Substitutions in a nanobody against the Clp protease proteolytic subunit

The target is the ATP-dependent Clp protease proteolytic subunit from Enterobacterales: MQHTINFSAAINQSTVNGLISNCLSAINQGASELVIHMSSPGGDLVSGFTAYHFLKSLPVQVHTHNLSNVESVANIIFLAGSKRTGTTGCRFLFHPFHWGLMGTSVDHTRVSEWSASLDNDLERYIDILESETDGLKSREDWKKIISSATIATATTAVEWGLMSAAENAKMPLAPGTYWGIMG

The starting nanobody, numbered sequentially along its chain: QVQLQESGGGLVQAGGSLRLSCTTSGFTSSITSVSWFRQAPGEEREFVGAILLGLDLIYYADSVKGRFTISRDNAKNTFYLQMNSLKTEDTAVYYCAAFIRGRFNRPLESYWGQGTQVTVSS

This is the structural model for those sequences.
Amino acid sequence: MQHTINFSAAINQSTVNGLISNCLSAINQGASELVIHMSSPGGDLVSGFTAYHFLKSLPVQVHTHNLSNVESVANIIFLAGSKRTGTTGCRFLFHPFHWGLMGTSVDHTRVSEWSASLDNDLERYIDILESETDGLKSREDWKKIISSATIATATTAVEWGLMSAAENAKMPLAPGTYWGIMG
Amino acid sequence: QVQLQESGGGLVQAGGSLRLSCTTSGFTSSITSVSWFRQAPGEEREFVGAILLGLDLIYYADSVKGRFTISRDNAKNTFYLQMNSLKTEDTAVYYCAAFIRGRFNRPLESYWGQGTQVTVSS
Repeated sequence: MQHTINFSAAINQSTVNGLISNCLSAINQGASELVIHMSSPGGDLVSGFTAYHFLKSLPVQVHTHNLSNVESVANIIFLAGSKRTGTTGCRFLFHPFHWGLMGTSVDHTRVSEWSASLDNDLERYIDILESETDGLKSREDWKKIISSATIATATTAVEWGLMSAAENAKMPLAPGTYWGIMG
Repeated sequence: QVQLQESGGGLVQAGGSLRLSCTTSGFTSSITSVSWFRQAPGEEREFVGAILLGLDLIYYADSVKGRFTISRDNAKNTFYLQMNSLKTEDTAVYYCAAFIRGRFNRPLESYWGQGTQVTVSS
């Protein structure tokens, strides 16, 4: 039985907890497949990695579907799908990771910590990209795509292994099999 | 040859306890989750609980939350379902299932045990 989860939100702890709760509720009601409709500007990397690993661990089939834009951190959540599709007009947006410096003083140790943390996050992000697209692009290619603030169209996304096909979203088959935040 | 073997089922009075075991063997790929399901006569198979092995996260169906506990013994390749405060509505055949999530464009692989009968008498 197929249930549909709408995830049209920025990535943070609250929205990821909502995604987790909806997935678990659908499974508790007998879902054997989850179709996750996604549109997201990205957000928090830690929350994104959590969502990715959670979806990869689920005891049900997971299909992620790009409704419109899947950006940055949201790309790794999308890649958790065993089946991956998007609308013909969908886009995948890649851009450099960044953070704001706050406060009145920063020393060399703090800068080094932030640089090391950012490098580690980038390596984890690229690990997922490479693994989930079967190495069709090298790590250096992914670094260039990210640093160049690249937009992939549906056609390009298929070519890069991000998704298998462009297709319209399917309407839920039965009442009570749709989960998500409206609005 | 991939196998899951359930054991520990039987007859128990309401309020009692049972521990089910699921021993896995023959897997060449990493199992991503192990789940327990149950099926009463004439009903569809019902989710009981699962362990998500990559995260060591365990979750339960609402109907058994607080009464059932899932655990594992990696040395024995065995997963357990401890069932406490049993009710007559817990009477069913209990199955363990192992799931392997493969590469992109591969369906989720599932492997099922033969089932073990649990009967809760009033």

All structures and outcomes here are computed predictions, and none has been confirmed by experiment.

What happens when Phe104 to Ile is made in the binder's CDR3?

Prediction: The variant is a poorer predicted binder. Phe104 rests against target Arg84, Met163 and Ser164, and a smaller, branched side chain may cover that patch less well. The variant cannot be placed reliably, so its contacts are unknown. The starting design remains the incumbent, the best so far.

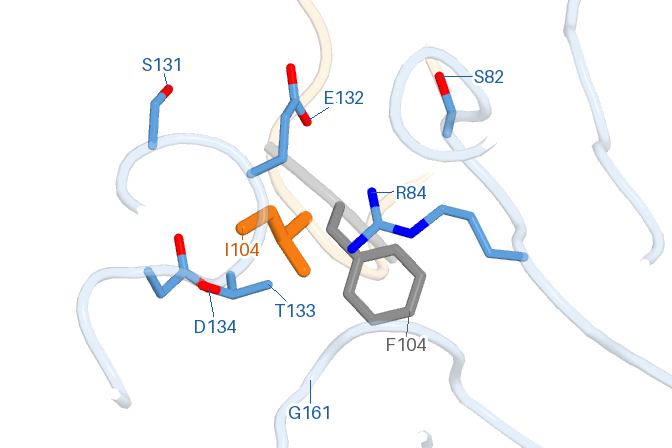
Phe104 to Ile near target Arg84 and Gly161, with the old side chain gray, the new one orange and target residues blue. Only one of the repeated predictions is pictured each time, with dashes for its possible hydrogen bonds; the discussion ignores those that don't recur across predictions.

How does Pro107 to Thr, in the same loop, fare?

Prediction: The modelled interface deteriorates. Pro107 only grazes target Gln61, and the variant has no dependable pose, so contacts explain little. Proline restricts the backbone and may help shape CDR3.

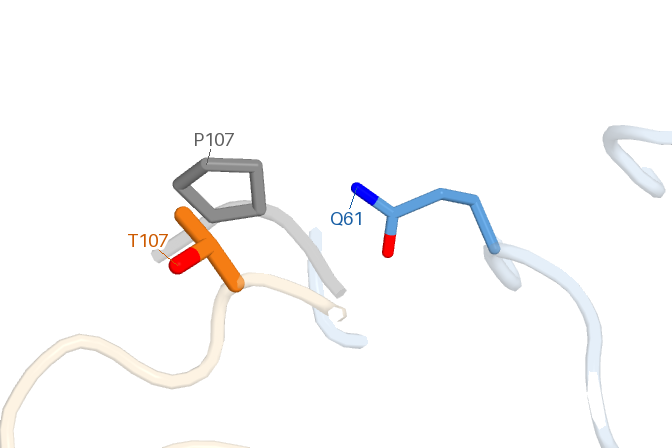
Pro107 to Thr beside target Gln61.

What about Leu52 to Met in CDR2, together with Pro107 to Ser?

Prediction: The pair is predicted to bind worse. Leu52 sits against target Phe54, Ser57 and Leu58, whereas the variant's placement is uncertain. A looser fit there or the missing proline could be responsible.

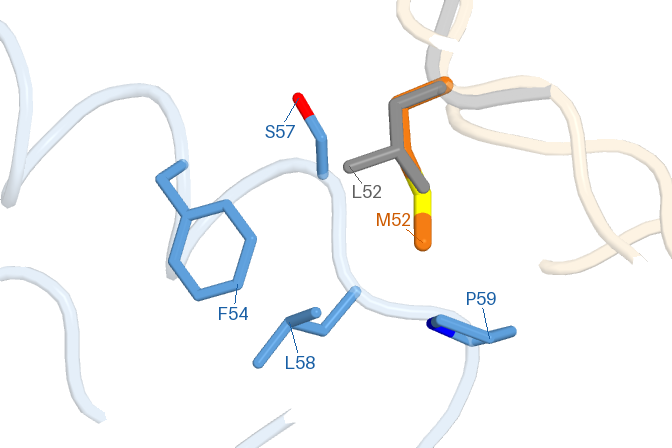
Leu52 to Met near target Phe54, Ser57 and Leu58.

What does Arg101 to Ala do in CDR3?

Prediction: This is a far better predicted binder. Arg101 hydrogen-bonds to target Ser82 and the backbones of Lys56, Leu58 and Val60, and lies against Lys56 and Val62. Alanine keeps only the packing against Lys56, while binder Phe104 gains contact with target Gly161. Accommodating a long, charged side chain may cost more than its hydrogen bonds repay. The Ala101 variant becomes the incumbent.

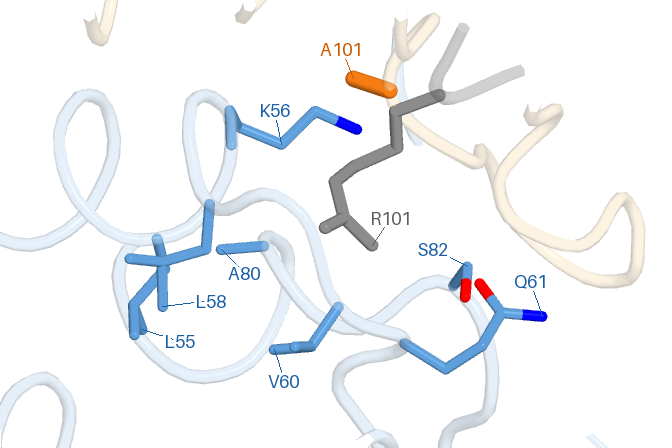
Arg101 to Ala among target Lys56, Leu58, Val60 and Ser82.

With Ala101 in place, what follows from Leu108 to Ser in CDR3?

Prediction: The modelled interface deteriorates sharply. Leu108 nestles against target Val60 and Gln61, and its backbone hydrogen-bonds to Gln61. Small, polar serine probably cannot replace that packing, though no reliable pose is available to check.

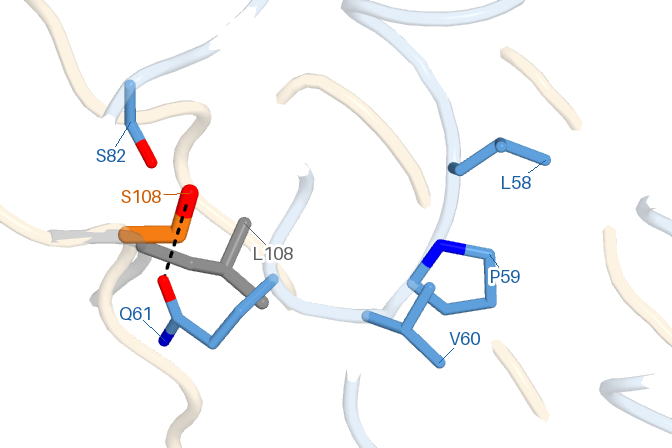
Leu108 to Ser near target Val60 and Gln61.

And Leu108 to Met?

Prediction: The variant is predicted to bind worse. Methionine keeps the backbone bond to target Gln61 and the contact with Val60, but trades packing against Gln61 for Pro59. The loss is milder than with serine, suggesting that both hydrophobicity and shape matter.

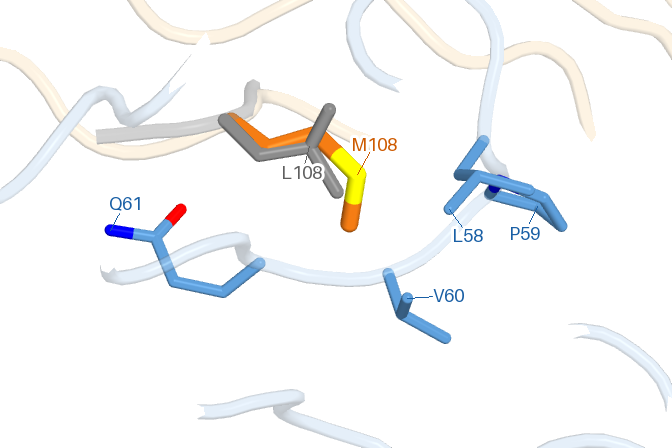
Leu108 to Met near target Pro59, Val60 and Gln61.

What if Ser35 to Tyr in CDR1 accompanies Leu108 to Thr?

Prediction: The combination is predicted to be severely damaging. Ser35 only brushes target Pro59, whereas tyrosine packs against it and hydrogen-bonds to the Ser57 backbone. Binder Ser33 and Tyr59 also gain packing against target Ser57 and Ile20, respectively. However, Thr108 scarcely reaches the target, binder Phe47 loses target Ile27, and binder Phe104 loses Gly161. The losses seem to outweigh the gains, though neither substitution is isolated.

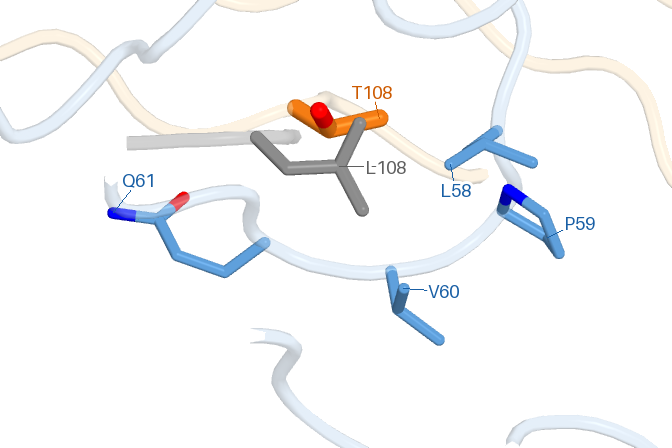
Leu108 to Thr near target Leu58, Val60 and Gln61.

How does Pro107 to Thr behave on the Ala101 incumbent?

Prediction: It gives a much poorer predicted binder. Pro107 lightly touches target Gln61 and Ser82, and the variant again lacks a trustworthy pose. A role in loop shape remains plausible.

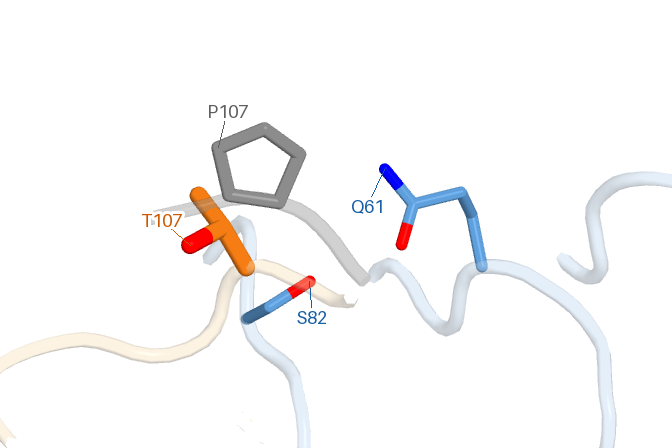
Pro107 to Thr beside target Gln61 and Ser82.

What comes of Leu52 to Tyr?

Prediction: The design is predicted to bind far worse. In the incumbent, Leu52 fits against target Phe54 and Ser57. A large ring with a hydroxyl may not suit that space, but the variant's position is unresolved.

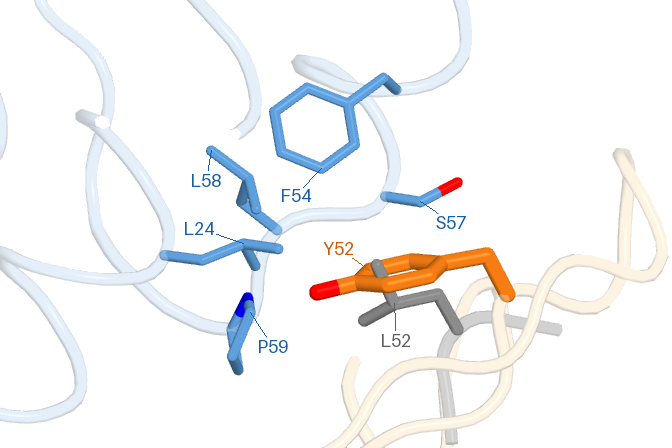
Leu52 to Tyr near target Phe54 and Ser57.

How does CDR1 respond to Ser33 to His?

Prediction: The modelled interface deteriorates greatly. Ser33 hydrogen-bonds to the backbone of target Ser57. Histidine yields no convincing pose, perhaps because its ring crowds this close approach.

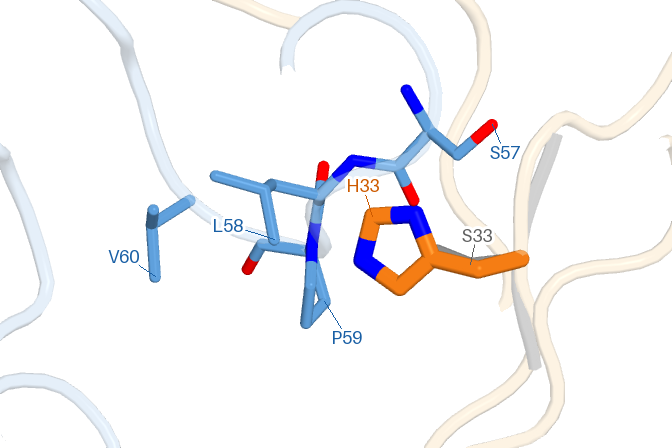
Ser33 to His beside target Ser57, Leu58 and Pro59.

What is the effect of Leu55 to Phe in CDR2?

Prediction: The modelled interface improves. Leucine contacts His53 and Phe54 on a target helix. Phenylalanine contacts Thr50 and Phe54 instead, and its backbone hydrogen-bonds to target Ser57, while binder Ser33 loses its own bond to that residue. This rearranged contact may suit the helix better. Phe55 joins Ala101 in the incumbent.

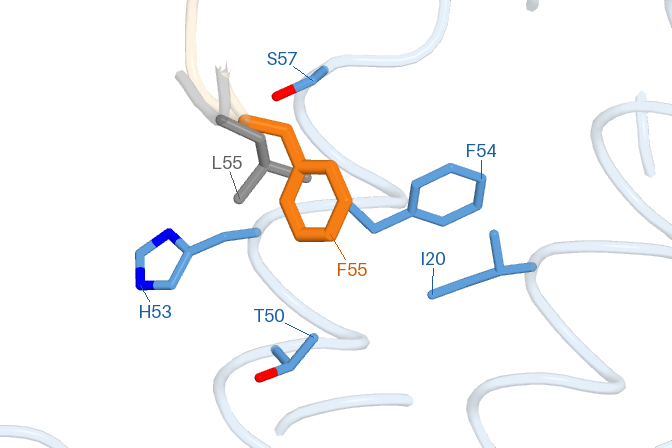
Leu55 to Phe near target Thr50, His53, Phe54 and Ser57.

What happens with Gly54 to Leu in CDR2 plus Arg103 to Gly in CDR3?

Prediction: The result is a far poorer predicted binder. Gly54 only skims target Ser57, and Arg103 has slight contact with target Lys56, Ser82 and Glu132. The variant cannot be positioned with confidence, and this trial does not separate the two substitutions.

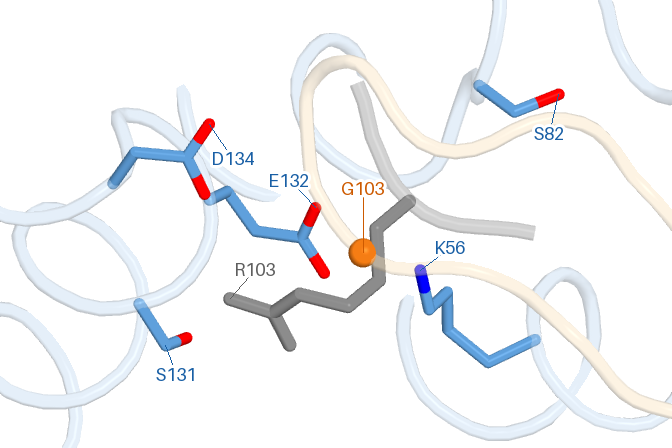
Arg103 to Gly, one of the paired substitutions, near target Lys56, Ser82 and Glu132.

And Arg103 to Gly alone?

Prediction: It is predicted to be highly damaging by itself, again without a reliable pose. Arginine's light contacts do not explain this. Its charge may complement target Glu132 and Asp134, the latter its salt-bridge partner in the starting design, or glycine may loosen the loop.

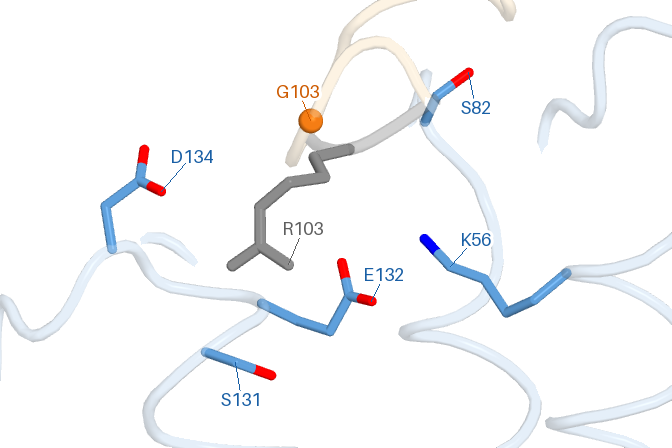
Arg103 to Gly near target Glu132 and Asp134.

How do Leu52 to Ile and Phe55 to Ile fare together in CDR2?

Prediction: The modelled interface deteriorates steeply. Ile52 keeps leucine's contacts with target Phe54 and Ser57 but loses Leu58. Ile55 merely grazes target His53, giving up phenylalanine's packing against Thr50 and Phe54 and its backbone bond to Ser57. Binder Ser33 regains its hydrogen bond to the target Ser57 backbone, but binder Tyr59 loses both its bond to the target Leu24 backbone and its contact with Asn28. CDR2 seems to sit less snugly against the helices, and either substitution could be the cause.

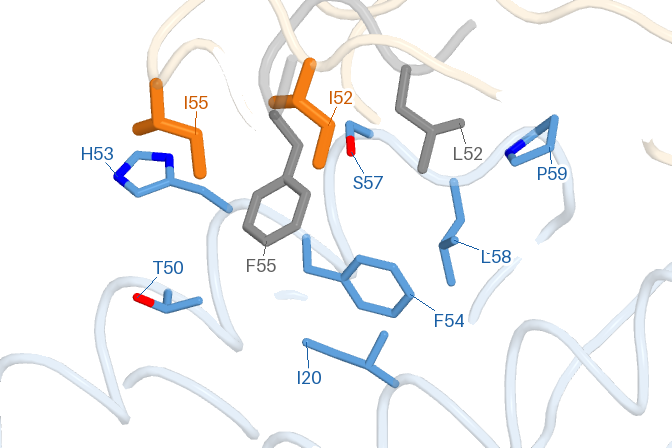
Leu52 to Ile and Phe55 to Ile near target Thr50, His53, Phe54, Ser57 and Leu58.

What does Ser33 to Tyr bring?

Prediction: The variant is predicted to bind much worse. In the incumbent, Ser33 only brushes target Ser57, Leu58 and Pro59, so there is no hydrogen bond to the target to lose. The new pose is uncertain, but lack of room would explain both this result and the one for histidine.

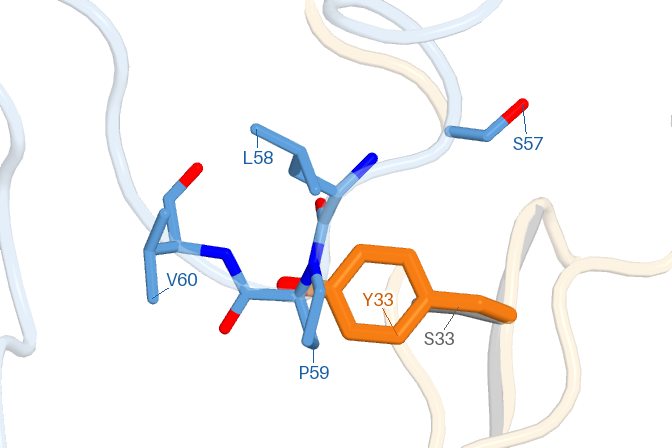
Ser33 to Tyr beside target Ser57, Leu58 and Pro59.

What if Phe55 to Val is paired with Phe99 to Tyr in CDR3?

Prediction: The pair is predicted to be advantageous. Val55 lies against target His53 and Phe54, giving up phenylalanine's contact with Thr50 and backbone bond to Ser57. Tyr99 rests on target Pro59, as Phe99 does. Meanwhile, binder Ser33 and the backbone of binder Gly54 both gain hydrogen bonds to target Ser57. Compact valine may let CDR2 settle closer, but neither substitution can be credited alone. The incumbent now carries Val55, Tyr99 and Ala101.

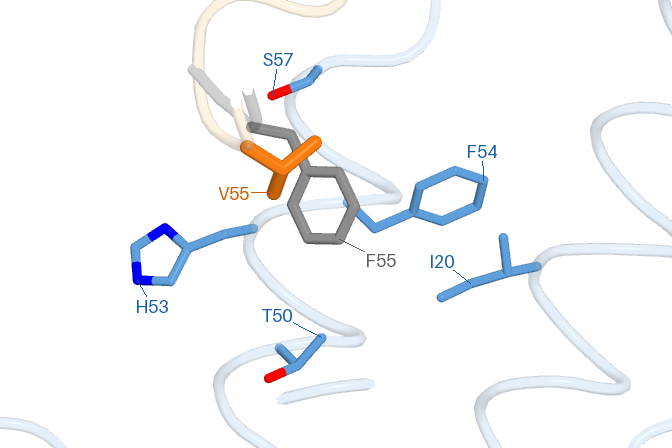
Phe55 to Val near target Thr50, His53, Phe54 and Ser57.

What follows from Leu52 to Ile with Gly102 to Leu in CDR3?

Prediction: This is a far poorer predicted binder. In the incumbent, Leu52 fits against target Phe54, Ser57, Leu58 and Pro59, and the Gly102 backbone hydrogen-bonds to target Lys56. The variant docks differently, with Ile52 just skimming target Asn6 and Ser8 and Leu102 making no consistent contact. Leucine may disturb a turn that needs glycine, or isoleucine may fit poorly. The trial cannot tell these apart.

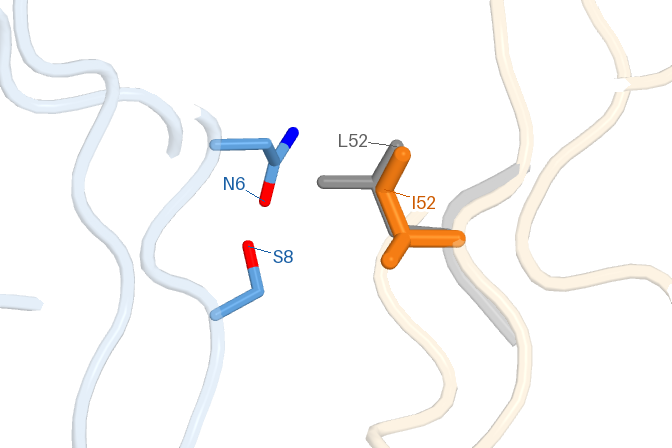
Leu52 to Ile near target Asn6 and Ser8, with the earlier binder overlaid on the variant's pose.

The best design overall differs from the start by Leu55 to Val, Phe99 to Tyr and Arg101 to Ala. It is a far better predicted binder than the start, and its interface is modelled with confidence.

Its sequence is: QVQLQESGGGLVQAGGSLRLSCTTSGFTSSITSVSWFRQAPGEEREFVGAILLGVDLIYYADSVKGRFTISRDNAKNTFYLQMNSLKTEDTAVYYCAAYIAGRFNRPLESYWGQGTQVTVSS

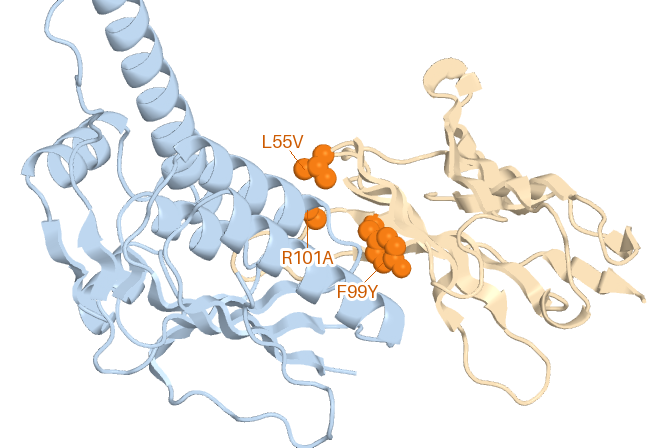
The whole final complex, with the target pale blue, the binder pale orange and the side chains that differ from the start as orange spheres.

Against this target, the predictions favor closely fitted hydrophobic side chains backed by hydrogen bonds involving the backbone. Binder Leu52 and Val55 cover the helix around target Phe54, binder Leu108 meets target Val60 and Gln61, and the ring of binder Phe104 covers target Arg84, Gly161, Met163 and Ser164. Binder Phe47, Tyr59 and Tyr99 add aromatic packing against target Ile27, Leu24 and Pro59, respectively. Binder Arg103 supplies a positive charge for target Asp134, and binder Asn105 pairs backbone to backbone with target Ser82.

Where the binder approaches target Lys56 and Ser57, the predictions favor small residues: Ser33, Ala101 and, less certainly, Gly54 and Gly102. They argue against rings at binder positions 33 and 52, arginine at 101, glycine at 103, isoleucine at 104 and small polar side chains at 108. They also favor keeping Pro107, however lightly it touches the target.